Nanobody design against a Corallococcus YCII-related protein

A tyrosine on one helix of the target, a YCII-related domain-containing protein from Corallococcus, meets both the framework and the CDR3 loop of the starting nanobody. All structures here, and all effects on binding, come from a computer's assessment of the interface, and none is measured.

Target sequence: MSTDGTYLAVFLSNKMSPRWRAWYAMSDDERRAKDEEGFSALRAWDEKHRDVIVYEGGPLGKTKRTSPDGVADVVNELTVFVVVRAPSHEAAAKLFENHPHFTIFPCDAVDVMPLLSGLPKA

Starting nanobody: QVQLQESGGGLVQAGGSLRLSCAASGTVSSLSPMGWYRQAPGKEREFVATISSRGNTAYADSVKGRFTISRDNAKNTVYLQMNSLKPEDTAVYYCAVDDEDDPYYPYWGQGTQVTVSS

That tyrosine is target Y24. Numbering runs sequentially along each chain, without an antibody scheme. Every swap is in the binder, and each variant is built on and compared with the best design so far, the incumbent.

1. What do L31P in CDR1 and Y104N in CDR3 do? Predicted binding is much weaker. Binder L31 lies against target D73, V74 and V75, while binder Y104 nestles among target W20, W23, F105 and P106. Asparagine probably cannot fill that largely aromatic pocket, but the variant has no reliable placement to confirm this.

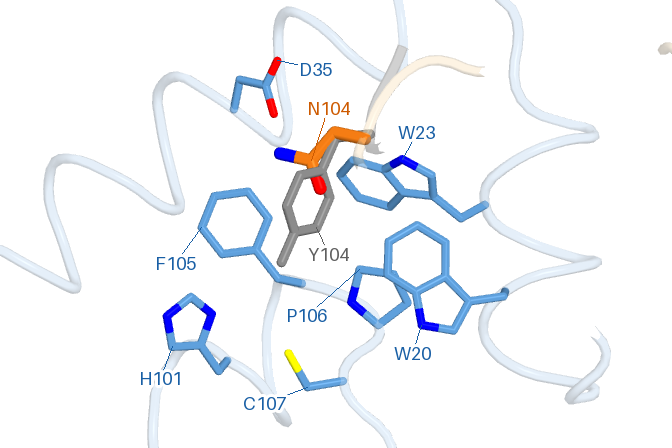
Y104N near target W20, W23 and F105, with the old side chain gray, the new one orange and target residues blue. These views use one predicted model apiece and draw its polar contacts as dashes; the text goes by what most predictions agree on, which may be fewer bonds.

2. How does the set L31K, D101N, Y104D and P106D fare? The calculation strongly disfavors it. The binder gives up the charge that pairs D101 with target K62, and acids replace the rings resting on target W20, W23 and Y24. Burying charge is usually costly, though the new arrangement is uncertain.

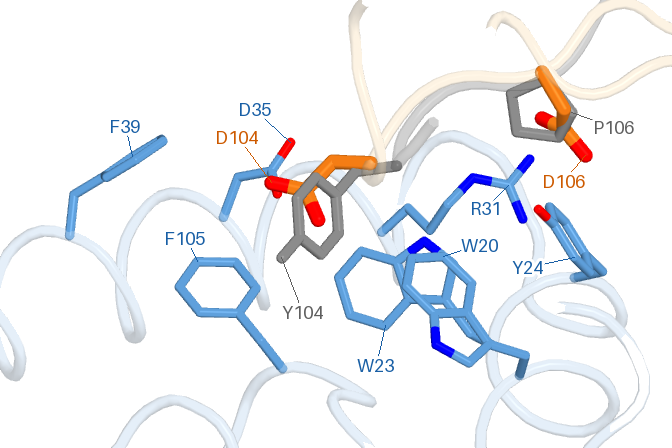
Y104D and P106D near target W20, W23 and Y24.

3. What follows from P33D, D101Y, P103L and P106R? They are predicted to destabilize the complex. The binder's prolines at 103 and 106 lie on target W20 and Y24, and tyrosine at 101 cannot form the salt bridge to target K62. Without a dependable model, the cause stays open.

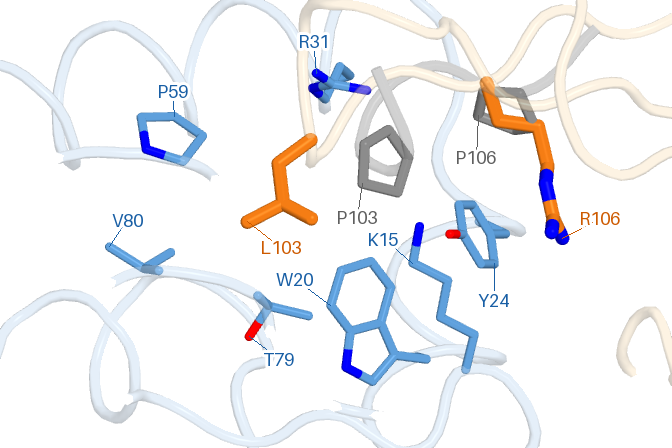
P103L and P106R near target W20, Y24 and P59.

4. What about I51S in CDR2 with D101Y? Predicted binding falls sharply, and docking is uncertain. Binder I51 only grazes target M16, so losing the charge opposite target K62 is a plausible cause. Serine could also disturb the nanobody's own core.

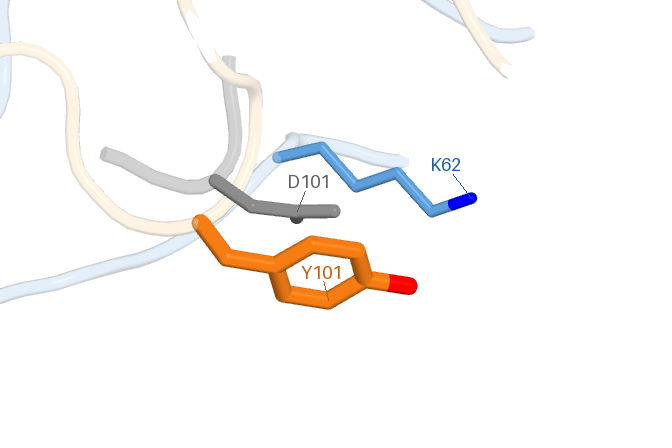
D101Y beside target K62.

5. Where do L31I, D101S, Y105K and P106G lead? The calculation disfavors them and finds no settled position for the binder. Binder Y105 hydrogen-bonds to target D35 and leans on target R31, whose positive charge might repel lysine. The acid facing target K62 is also gone.

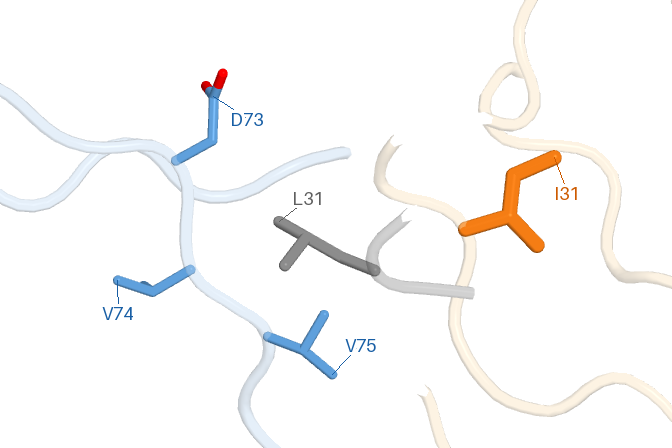
L31I near target D73, V74 and V75, with the variant laid onto the earlier design's pose.

6. What happens with N56F, A58V, Y104V and Y105N? They are predicted to destabilize the complex severely. The CDR2 positions only brush the target, whereas both CDR3 tyrosines make close contact. Valine may be too small for the pocket at target W20 and W23, although the variant cannot be placed reliably.

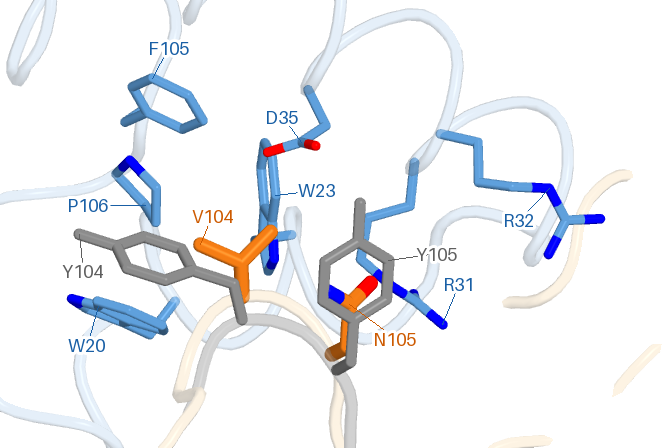
Y104V and Y105N near target W20, W23 and D35, with the variant laid onto the earlier design's pose.

7. What is the effect of P103D and Y105F? Predicted binding is far weaker, with no trustworthy geometry. Aspartate puts a charge where binder P103 touches target W20, and phenylalanine lacks the hydroxyl that bonds to target D35. The two effects cannot be separated.

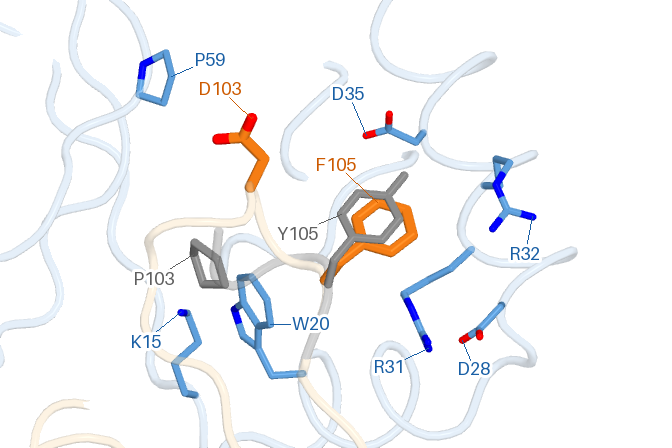
Y105F and P103D near target W20, R31 and D35.

8. How do T57V, D101F, P103I and Y104W compare? This variant is disfavored by the calculation. Tryptophan stays aromatic but may fit differently between target W20 and W23, and phenylalanine cannot pair with the charge of target K62. The model is too uncertain to tell which matters.

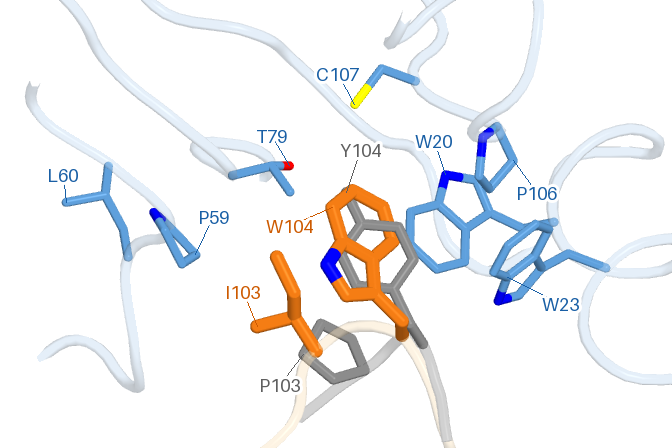
Y104W and P103I near target W20, W23 and P59.

9. What comes of L31F, D101E, Y104R and Y105N? Predicted binding drops steeply. Glutamate keeps the charge facing target K62, but the binder loses the rings that meet target W20, W23 and R31. Arginine may suit the aromatic pocket poorly, though no firm placement emerges.

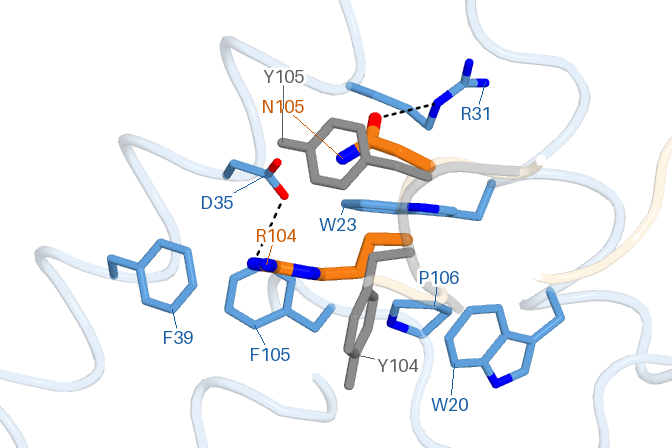
Y104R and Y105N near target W20, W23 and D35.

10. What do A58I in CDR2 and D98P in CDR3 do? Predicted binding is much stronger, and this variant becomes the incumbent. Isoleucine rests against target M16, which alanine only skims. Proline trades a hydrogen bond to target Y24 for close contact with Y24 and K15. Binder E100 also gains target V75, and binder Y104 gains target T79. Better nonpolar contact and a stiffer loop could both contribute, but neither swap is tested alone.

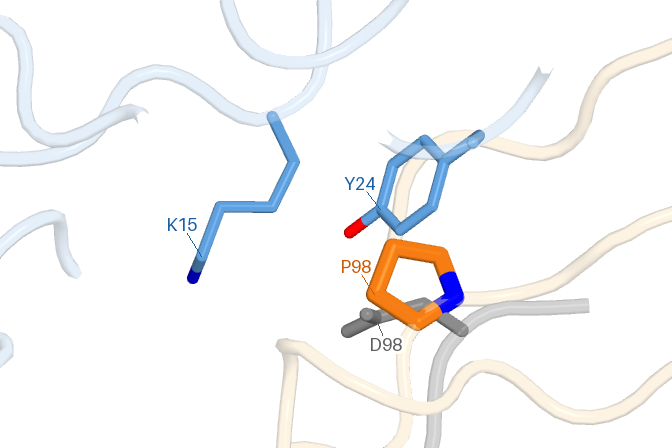
D98P beside target K15 and Y24.

11. How does the set L31I, I58Y, D101K and P103I fare? It is heavily disfavored by the calculation. Binder positions 31 and 58 keep their partners, but lysine at 101 loses the salt bridge and backbone hydrogen bond to target K62, as expected for like charges. Isoleucine at 103 shifts from target K15, W20 and Y24 to P59 and T79.

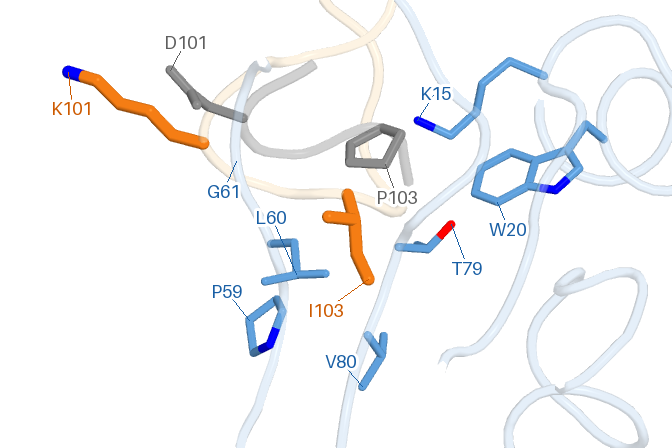
P103I and D101K with target W20, P59 and T79.

12. What about P98M, E100M, P103I and Y104R? Together they are predicted to destabilize the complex greatly. Both methionines lose target K15, with which binder E100 forms a salt bridge. Arginine finds a salt bridge to target D35 but leaves target W20, T79, F105 and P106, suggesting that the new charge pair does not repay an emptied pocket.

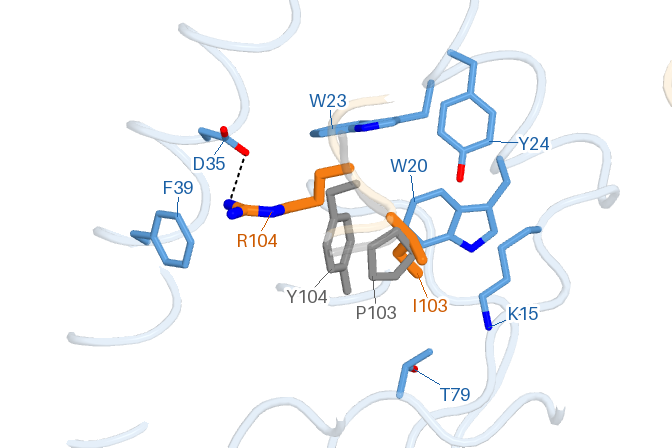
Y104R and P103I near target W20, W23 and D35.

13. What follows from S52D, E100T, Y104F and Y105D? Predicted binding is far weaker. Phenylalanine keeps the pocket contacts, so the trouble may lie elsewhere. Threonine loses the salt bridge to target K15, binder D52 sets a charge against target M16, and binder D105 loses touch with target D35, a fellow acid.

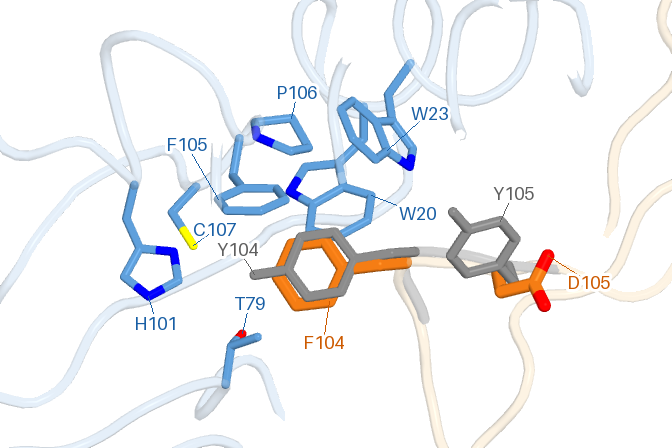
Y104F and Y105D with target W20, W23 and F105.

14. What happens with L31N, P103L, Y105S and P106A? The calculation favors them, and all are carried into the new incumbent. Asparagine hydrogen-bonds to the backbone of target D73. Leucine keeps target W20 and reaches P59 and T79, while alanine stays on target Y24. Serine gives up target D35, but binder Y104 gains hydrogen bonds to target H101 and, through the backbone, target R31. The loop seems to reseat as a whole, which may explain why P103L fares differently among the swaps of variant 3.

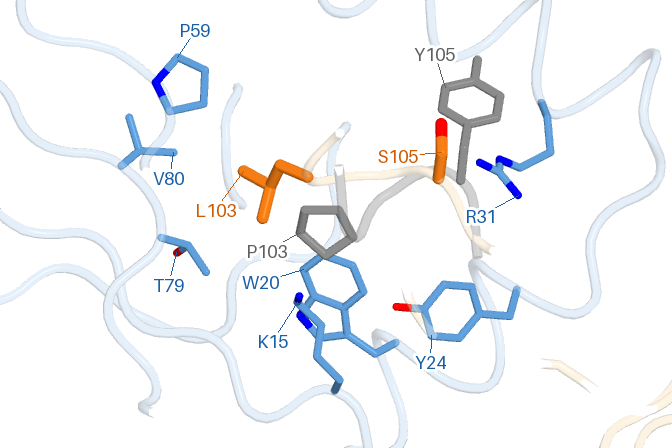
P103L and Y105S near target W20, R31, P59 and T79.

15. Where do N31H, I51W, I58W and D101E lead? Predicted binding weakens greatly, and the binder's position becomes uncertain. Tryptophans may crowd CDR2 near target M16, while histidine and glutamate change the reach of the groups that meet target D73 and K62.

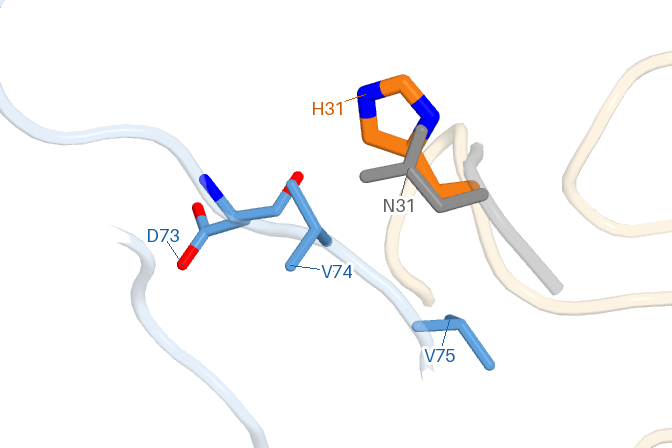
N31H near target D73, V74 and V75.

16. What is the effect of R54P, G55D and T57I in CDR2 with D99N in CDR3? They are predicted to stabilize the complex and are kept. None of these positions touches the target steadily, before or after. Binder N56 gains contact with target M16, while binder N31 loses its hydrogen bond to target D73. A change in loop shape is possible, but the contacts do not explain the gain.

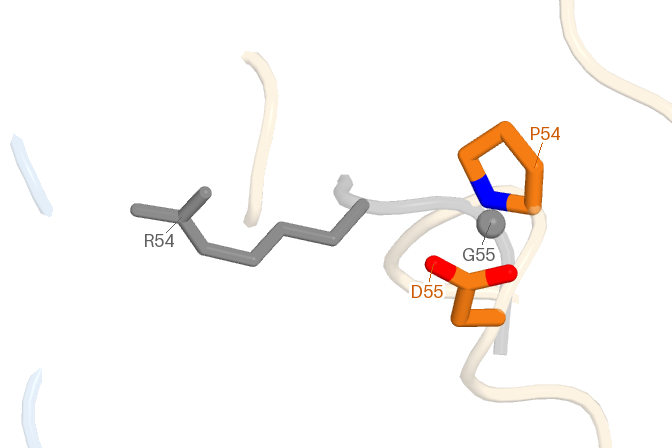
R54P and G55D, with the old binder laid onto the new pose and no target residue close enough to be drawn.

Variant 16 is the best overall, with a confidently modelled interface and much stronger predicted binding than the start. It carries L31N, R54P, G55D, T57I, A58I, D98P, D99N, P103L, Y105S and P106A.

Final nanobody: QVQLQESGGGLVQAGGSLRLSCAASGTVSSNSPMGWYRQAPGKEREFVATISSPDNIIYADSVKGRFTISRDNAKNTVYLQMNSLKPEDTAVYYCAVPNEDDLYSAYWGQGTQVTVSS

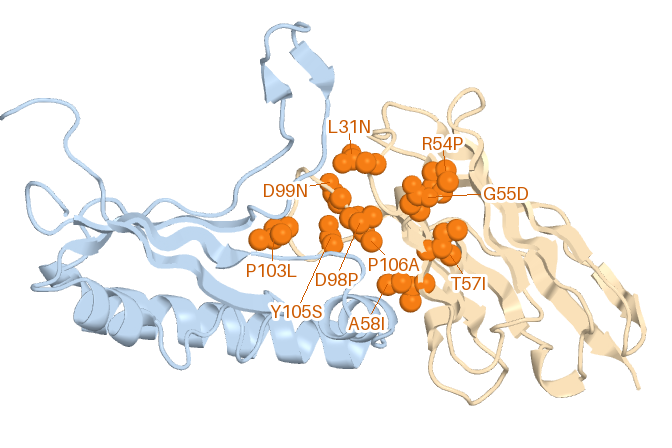
The whole final complex, with the target pale blue, the binder pale orange and side chains that differ from the start as orange spheres.

The predictions favor a binder that covers three patches. Target Y24 takes ring-shaped and small nonpolar side chains, from binder Y37, P98, A106 and W108, while binder R45 hydrogen-bonds to the nearby backbone. Target M16 is surrounded by binder P33, T50, S52, N56 and I58, with a medium-sized hydrophobic residue preferred at 58. The pocket of target W20, W23, H101, F105 and P106 holds binder Y104, and neighboring binder L103 spans target W20, P59 and T79.

The calculations also favor keeping binder E100 and D101 acidic near the target's lysines, although the D101 salt bridge is not among the final model's steady contacts. Every variant that replaces binder E100, D101 or Y104 is disfavored, as are those with a large aromatic at binder 58 or an acid at binder 103, 105 or 106. Those changes are best avoided, with the caution that each is tested only alongside other swaps.